Nanobody mutations against DNA topoisomerase (ATP-hydrolyzing)

Target sequence: MIQLFVAHRHEVLIRKTKYELQQAEKRAHILEGLIIALNNLDAVIELIRGSRTPEDARNGLINNFNLSEIQAKAILDLRLQKLTGLEMDKN

Starting nanobody, numbered sequentially along the chain: QVQLQESGGGLEQPGGSLRLSCATSGVTGDIEAMGWYRQAPGKQRELVATFVSDGRPLYADFVEGRFTISRDNAKNTVYLQMNGLRPEDTAVYYCHALLFDEEHEDYDLYWGQGTQVTVSS

Backbone model:
Amino acid sequence: MIQLFVAHRHEVLIRKTKYELQQAEKRAHILEGLIIALNNLDAVIELIRGSRTPEDARNGLINNFNLSEIQAKAILDLRLQKLTGLEMDKN
Amino acid sequence: QVQLQESGGGLEQPGGSLRLSCATSGVTGDIEAMGWYRQAPGKQRELVATFVSDGRPLYADFVEGRFTISRDNAKNTVYLQMNGLRPEDTAVYYCHALLFDEEHEDYDLYWGQGTQVTVSS
Repeated sequence: MIQLFVAHRHEVLIRKTKYELQQAEKRAHILEGLIIALNNLDAVIELIRGSRTPEDARNGLINNFNLSEIQAKAILDLRLQKLTGLEMDKN
Repeated sequence: QVQLQESGGGLEQPGGSLRLSCATSGVTGDIEAMGWYRQAPGKQRELVATFVSDGRPLYADFVEGRFTISRDNAKNTVYLQMNGLRPEDTAVYYCHALLFDEEHEDYDLYWGQGTQVTVSS
């Protein structure tokens, strides 16, 4: 009985840890895509502005910058915040 | 609200040094990346250096080992030590920060007013 209780606690901890790792890996993957966009910022902005549809912009980001779909989505959802002397529309 | 304040720009001679600072305030989430862009008149913005959340710095190729980015975690401040300055380094230098917005589950990119760096020819 005691060994089953300890084994159950270990399994619950292992599942929680796997979930947290998967979320961290997903977030790191998205961040890598955002860093690619930061490194090519004006080119990314020009591509988005030159696209006729959101689908065309997404596909352009994927193809021209070797991004995944979730990375391209995060870039399209990226908000350029207004600070002193800068103002940009939301994508 | 989030504010980024750059300082440390100025006039320098070729081969000289400057140290730029960027302090943040009003941050309510994690800073995922923080660093520096530059823009010379009539040119596109270009990334100079950035820290990502894993602590590893990224540098543009033109830096060629002359600049070092660092941070003071206790102050939410990032620095750019600029050595071996060249006339080509003349530009406005903007601090930037990439933040995760927990409310919308999206990322926001902020940058400040900029600080002028001028290297005489």

Every structure and binding outcome here is a computed prediction, with no experimental measurement behind it.

Step 1. D30Q/E32D/L98K/D106Q. In the binder's CDR1, Asp30 has no steady contact, while Glu32 pairs with target Arg27 and touches target Leu31. In CDR3, Leu98 rests on target Leu34 and Asp106 lies near the like-charged target Asp77. My guess is that these mutations greatly weaken binding. No reliable pose emerges. Placing lysine against a hydrophobic helix face may be costly, though its effect is not isolated.

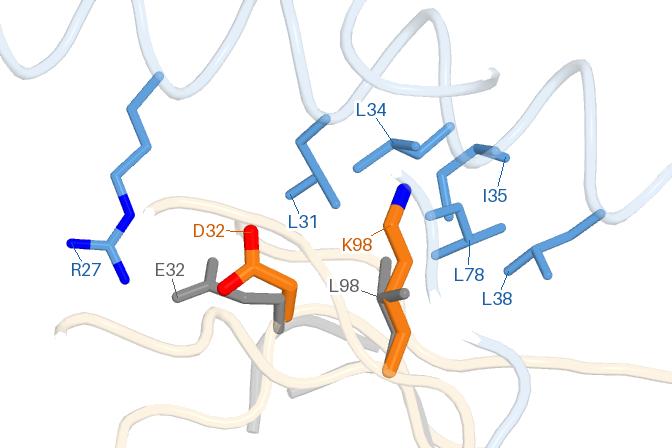
E32D and L98K overlaid on the parent pose near target Arg27, Leu31 and Leu34, with old side chains gray, new ones orange and target residues blue. In every panel, a dashed line is a polar contact in that particular model; the text counts only contacts that most of the models share.

Step 2. V52A/D101R/Y107E/Y110E. CDR2 Val52 touches target Ile35. In CDR3, Asp101 pairs with target Arg79, Tyr110 lies on target Gln81, and Tyr107 covers target Ile30 and Leu34 while bonding backbone to backbone with target Arg79. Relative to the parent sequence, the predicted interaction is much weaker. The variant cannot be placed confidently, perhaps because it turns a salt bridge into repulsion and puts a charge on a hydrophobic patch.

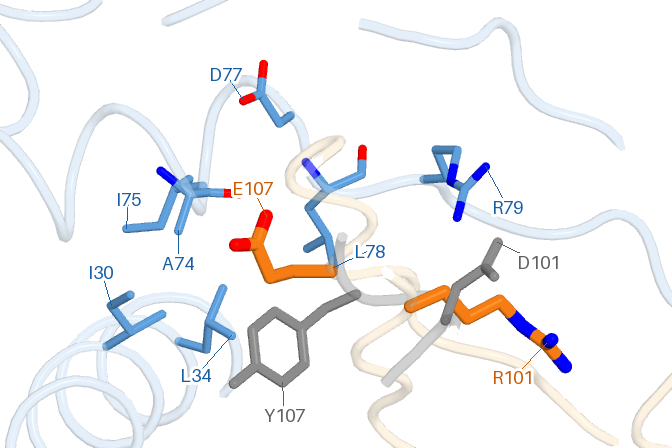
Y107E and D101R overlaid on the parent pose near target Ile30, Leu34 and Arg79.

Step 3. F100Y/D108Q. In CDR3, Phe100 leans on target Arg27, and Asp108 touches target Gln81 and forms a salt bridge with target Arg79. Modelled engagement of the target intensifies, and this variant becomes the parent sequence. Tyr100 has no steady contact. Gln108 still touches target Arg79, which now pairs with binder Asp106, and framework Trp111 gains a backbone hydrogen bond to target Gln81. Better pairing along the target's strand may explain the gain.

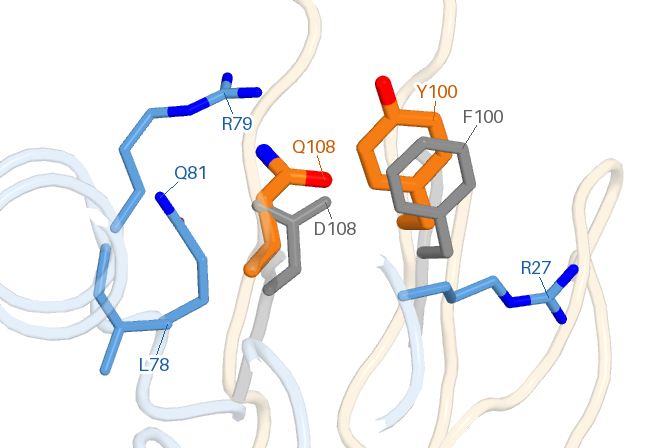
D108Q and F100Y with target Arg27, Arg79 and Gln81.

Step 4. Y107L/L109F. Binder Tyr107 covers target Ile30 and Leu34. Binder Leu109 sits among target Leu38, Leu41 and Leu80, its backbone bonded to target Arg79 and Gln81. I expect these mutations to weaken binding sharply. No dependable pose remains. Both new side chains are hydrophobic, so shape is the likelier problem.

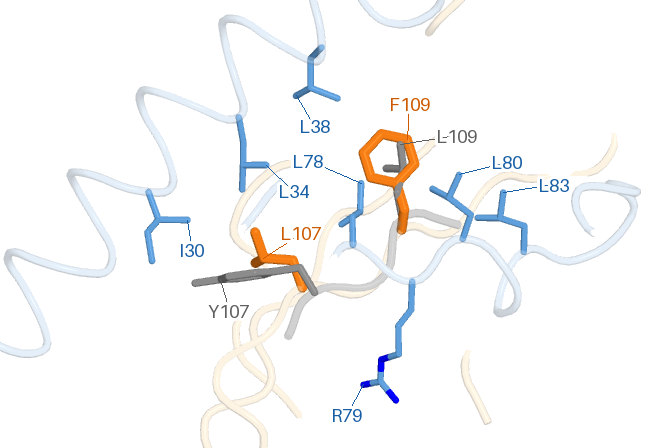
L109F and Y107L with target Ile30, Leu34, Leu38 and Leu80.

Step 5. V52M/L98V/Y107E/Q108E. Binder Val52, Leu98 and Tyr107 lie along the target helix at Ile35, Leu34 and Ile30, and binder Gln108 touches target Arg79. Compared with the parent sequence, the computed interaction is far weaker. The complex has no trustworthy arrangement. As in step 2, glutamate on the hydrophobic patch is one suspect among several.

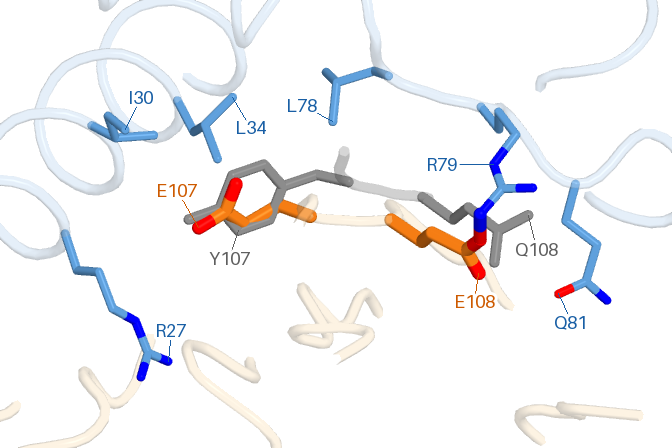
Y107E and Q108E with target Ile30, Leu34 and Arg79.

Step 6. S53T/L109W. CDR2 Ser53 grazes target Leu31, and binder Leu109 occupies the target's leucine cluster. Predicted engagement wanes. Thr53 settles on target Leu31 and Trp109 reaches target Leu78, but position 109 loses its backbone bonds to the target strand. Framework Arg45 also loses its bonds to target Asp42. The bulky indole may wedge the chains apart.

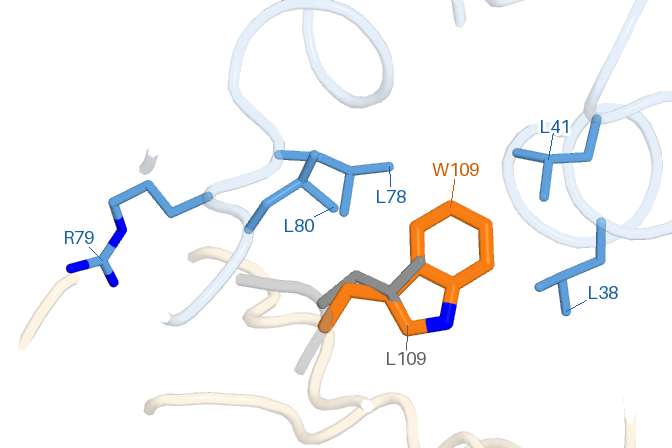
L109W with target Leu38, Leu41, Leu78 and Leu80.

Step 7. S53G/D106G/Y107I/L109I. Binder Ser53 skims target Leu31, Asp106 pairs with target Arg79, and Tyr107 and Leu109 supply both hydrophobic packing and strand pairing. My guess is that binding becomes much weaker. No credible pose is found. Glycine may loosen CDR3, and the branched isoleucines may fit poorly where the old side chains lay.

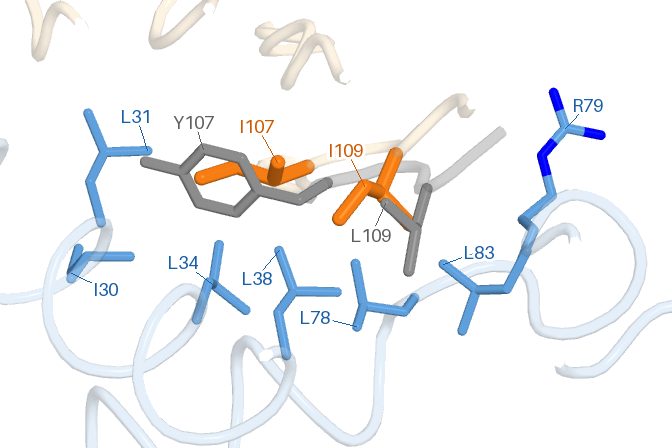
L109I and Y107I with target Ile30, Leu34, Leu38 and Arg79.

Step 8. E32P/Q108D. Binder Glu32 forms a salt bridge with target Arg27, and binder Gln108 rests on target Arg79. Relative to the parent sequence, these mutations make the predicted interaction far weaker. The pose is uncertain, leaving no contacts to explain the loss. Proline removes a charge partner and restricts the CDR1 backbone, either of which could contribute.

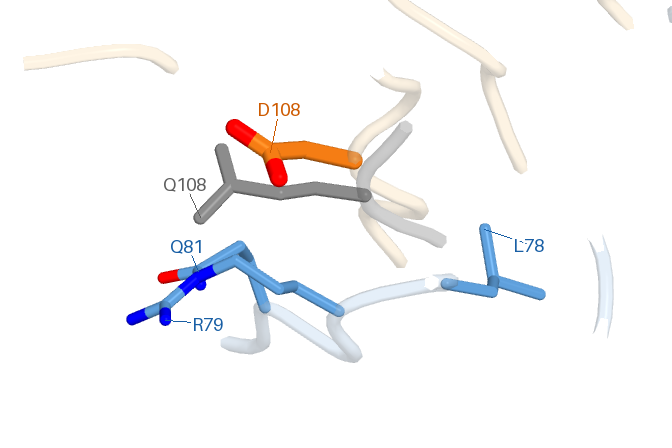
Q108D with target Leu78, Arg79 and Gln81.

Step 9. L98I/D101Q/D106Y/L109K. Binder Asp101 and Asp106 both pair with target Arg79, while binder Leu98 and Leu109 contact the target's leucines. Modelled engagement falls steeply. The variant has no settled placement. It removes the acids around target Arg79 and puts a charge into a hydrophobic site, both plausibly expensive.

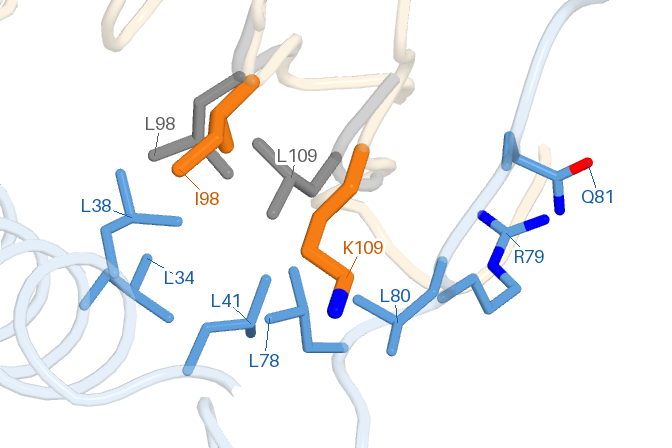
L109K and L98I overlaid on the parent pose near target Leu34, Leu38, Leu41 and Leu80.

Step 10. Y107W/Y110F. Binder Tyr107 covers target Ile30 and Leu34, and binder Tyr110 lies on target Gln81 and Leu83. I expect binding to stay about the same, so the parent sequence is kept. Trp107 retains the backbone bond and extends to target Arg27 and Leu31, while Phe110 keeps the old contacts. Binder Glu102 gains a salt bridge to target Arg27 as Asp101 loses its own to target Arg79, so gains and losses may cancel.

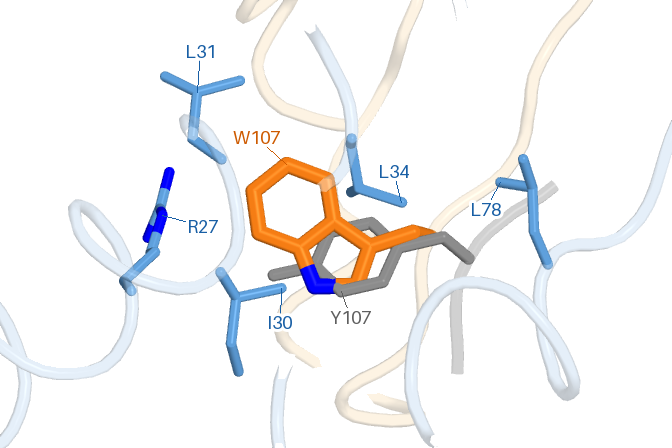
Y107W with target Arg27, Ile30, Leu31 and Leu34.

Step 11. E32P/P57T/L99I/Q108D. Binder Glu32 pairs with target Arg27 and Gln108 touches target Arg79; Pro57 in CDR2 and Leu99 in CDR3 have no steady contact. Against the parent sequence, the computed interaction is weaker. Pro32 touches target Leu31, Asp108 bridges to target Arg79 and Lys82, and Thr57 and Ile99 remain out of contact. The new salt bridges apparently cannot offset the lost one and reduced framework packing on target Leu38, Asp42 and Leu83.

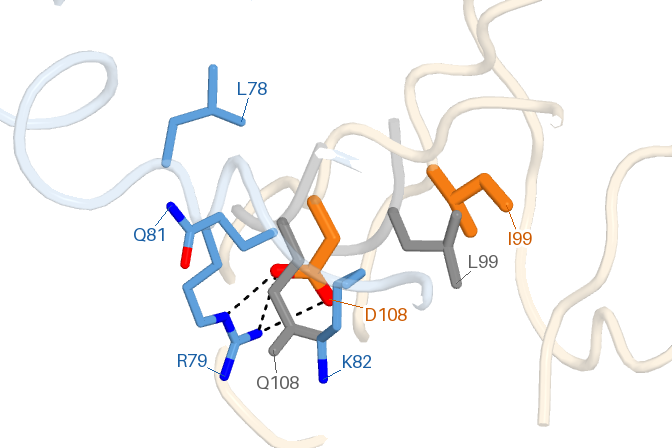
Q108D and L99I with target Arg79, Gln81 and Lys82.

Step 12. H104Y/D106E/Y107W/Q108S. In CDR3, His104 and Gln108 touch target Arg79, Asp106 pairs with it, and Tyr107 covers target Ile30 and Leu34. Predicted engagement intensifies, and this variant becomes the parent sequence. Tyr104 has no steady contact, Glu106 keeps the salt bridge, and Ser108 only brushes the target. Trp107 adds target Arg27 and Leu31, and binder Leu109 reaches target Leu78. Broader packing may help, but Trp107 brought no net gain in step 10, so the credit belongs to the combination.

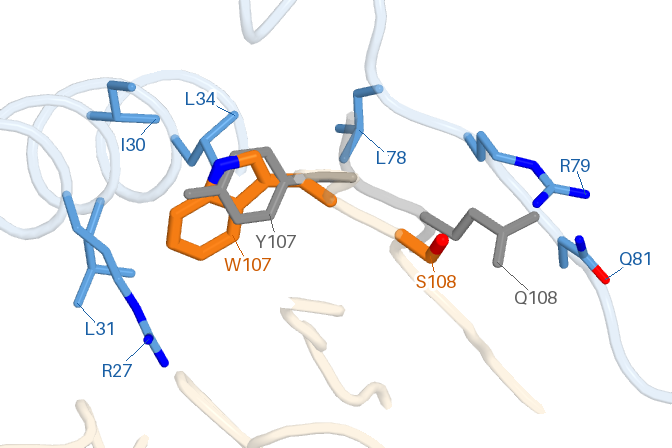
Y107W and Q108S with target Arg27, Ile30, Leu31, Leu34 and Arg79.

Step 13. V52R/W107L. Binder Val52 touches target Leu31 and Ile35, and binder Trp107 spans the helix from target Arg27 to Leu34. My guess is that these mutations greatly weaken binding. No convincing pose survives. Leucine probably covers too little of the helix, and arginine seems a poor match for the nonpolar surface that valine touched.

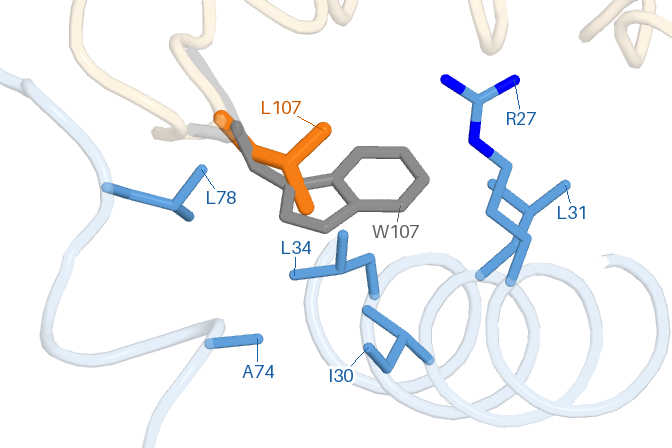
W107L with target Arg27, Ile30, Leu31 and Leu34.

Step 14. E32D/E106S/L109Y/Y110T. Binder Glu32 and Glu106 pair with target Arg27 and Arg79 respectively, Leu109 fills the leucine cluster, and Tyr110 covers target Gln81 and Leu83. Relative to the parent sequence, the predicted interaction is weaker. Asp32 preserves its contacts, but Ser106 only grazes target Arg79. Tyr109 keeps the strand pairing without touching target Leu41, and Thr110 no longer reaches target Leu83. These small losses probably add up.

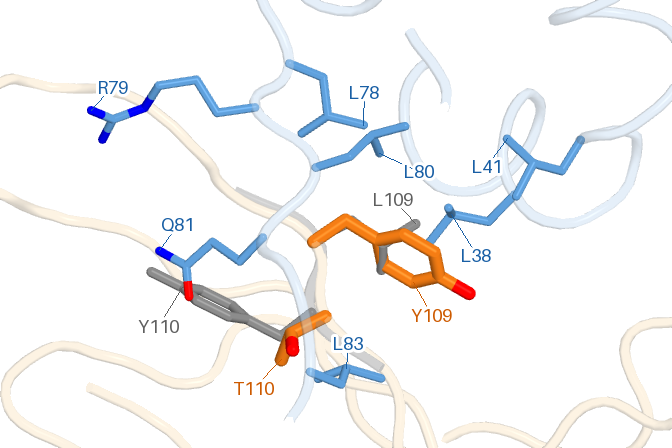
L109Y and Y110T with target Leu38, Leu41, Gln81 and Leu83.

Step 15. E32I/H96L/S108N/L109Q. Binder Glu32 contacts target Arg27 and Leu31. In CDR3, His96 brushes target Leu38, Ser108 skims target Leu78 and Arg79, and Leu109 sits in the leucine cluster. Modelled engagement persists roughly unchanged, and the parent sequence stays. The pose differs, however: Ile32 meets target Leu78, Leu96 meets target Leu41, and Asn108 has no steady contact. Gln109 bonds to target Asp42 and touches target Ile45, so the tie does not show that glutamine suits the original site.

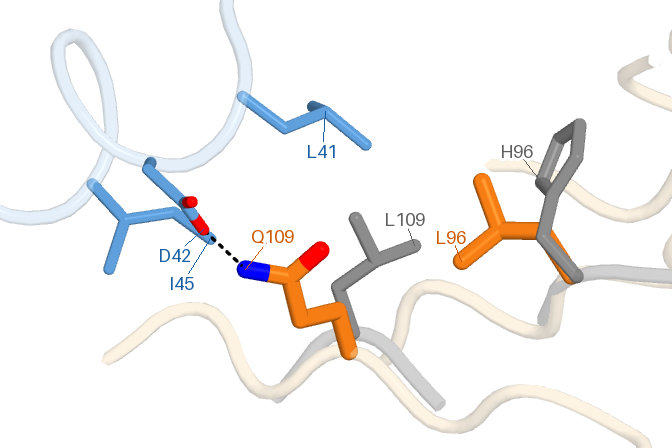
L109Q and H96L near target Leu41, Asp42 and Ile45, with the parent overlaid on the variant's pose.

Step 16. D30H/V52F/L98I/Y110Q. In this parent, binder Asp30 pairs with target Arg27. Binder Val52 touches target Leu31 and Ile35, Leu98 touches target Leu34, and Tyr110 covers target Gln81 and Leu83. I expect these mutations to weaken binding. The pose shifts, with Phe52 keeping the old partners and Ile98 adding target Leu31 and Leu38. His30 loses the salt bridge, Gln110 only grazes target Gln81, and binder Leu109 leaves target Leu41. Extra helix packing may come at the expense of fit elsewhere.

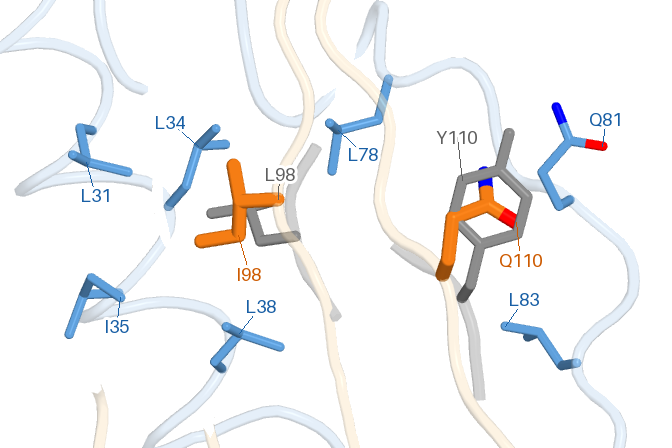
L98I and Y110Q with target Leu31, Leu34, Leu38, Gln81 and Leu83.

Step 17. Y100F/E106D/W107Y/S108D restores the starting residues at these positions. In the parent, binder Tyr100 leans on target Arg27, Glu106 pairs with target Arg79, Trp107 spans the helix, and Ser108 makes only glancing contact. By comparison, the computed interaction is far weaker. Phe100 keeps its contact and Asp108 bridges to target Arg79, but Tyr107 covers less helix and Asp106 lies near target Asp77. Reduced packing and charge repulsion are likely causes. Only H104Y separates this variant from the start, so that mutation alone seems not to account for the progress.

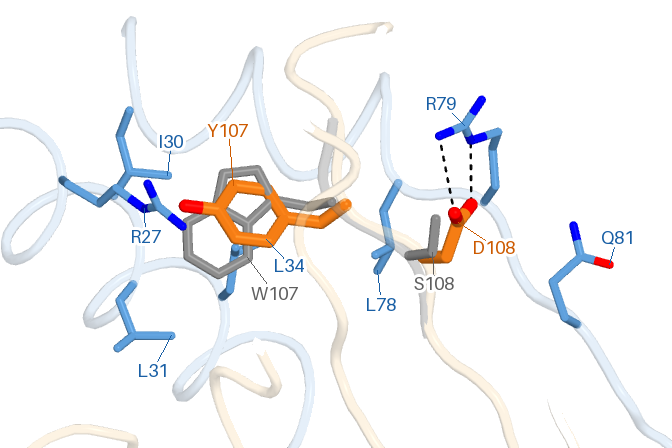
W107Y and S108D with target Arg27, Ile30, Leu31, Leu34 and Arg79.

Step 18. E106Q/Y110L. Binder Glu106 pairs with target Arg79, and binder Tyr110 lies on target Gln81 and Leu83. Predicted engagement intensifies, and this variant becomes the parent sequence. Gln106 trades the salt bridge for a hydrogen bond to the backbone of target Asp77, while Leu110 keeps the old contacts. A neutral amide may sit more comfortably beside that acid, though the two mutations are not tested separately.

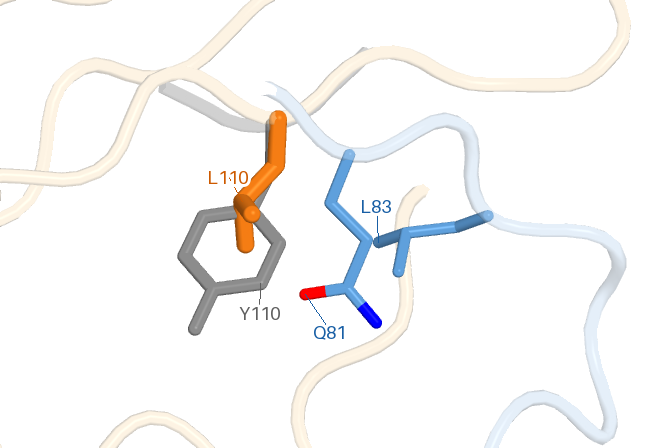
Y110L with target Gln81 and Leu83.

The best design is the step 18 variant, which carries F100Y/H104Y/D106Q/Y107W/D108S/Y110L relative to the start. It has a confidently modelled interface and is predicted to bind far better than the starting nanobody.

Final sequence: QVQLQESGGGLEQPGGSLRLSCATSGVTGDIEAMGWYRQAPGKQRELVATFVSDGRPLYADFVEGRFTISRDNAKNTVYLQMNGLRPEDTAVYYCHALLYDEEYEQWSLLWGQGTQVTVSS

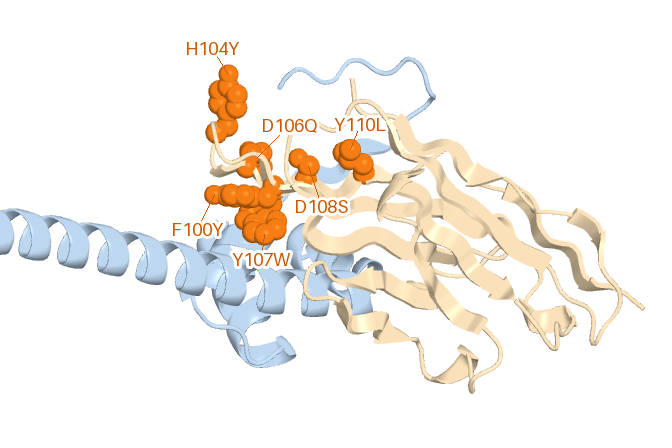
The final complex, with the target pale blue, the binder pale orange and side chains that differ from the start shown as orange spheres.

The predictions favor a binder that covers the target's hydrophobic helix face while pairing backbones with its strand around Arg79 and Gln81. Binder positions 107 and 109 do both jobs. Position 107 favors a large aromatic, with tryptophan in the best design, over target Ile30, Leu31 and Leu34. Position 109 favors leucine among target Leu38, Leu41, Leu78 and Leu80. Framework Trp111 extends the strand pairing, and leucine or an aromatic at 110 reaches target Leu83.

Around this core, the best design keeps nonpolar Val52 and Leu98 on the helix, acidic Asp30 and Glu32 at target Arg27, and framework Tyr37 and Arg45 at target Leu38 and Asp42. Neutral polar residues are favored at binder positions 106 and 108 in this design, and salt bridges to target Arg79 appear dispensable.

The predictions argue against nonaromatic residues at binder position 107, bulky rings at 109, charges facing the hydrophobic surface, proline at 32 and a return to an acid at 108. Every step changes several residues, so these preferences are inferred from combinations.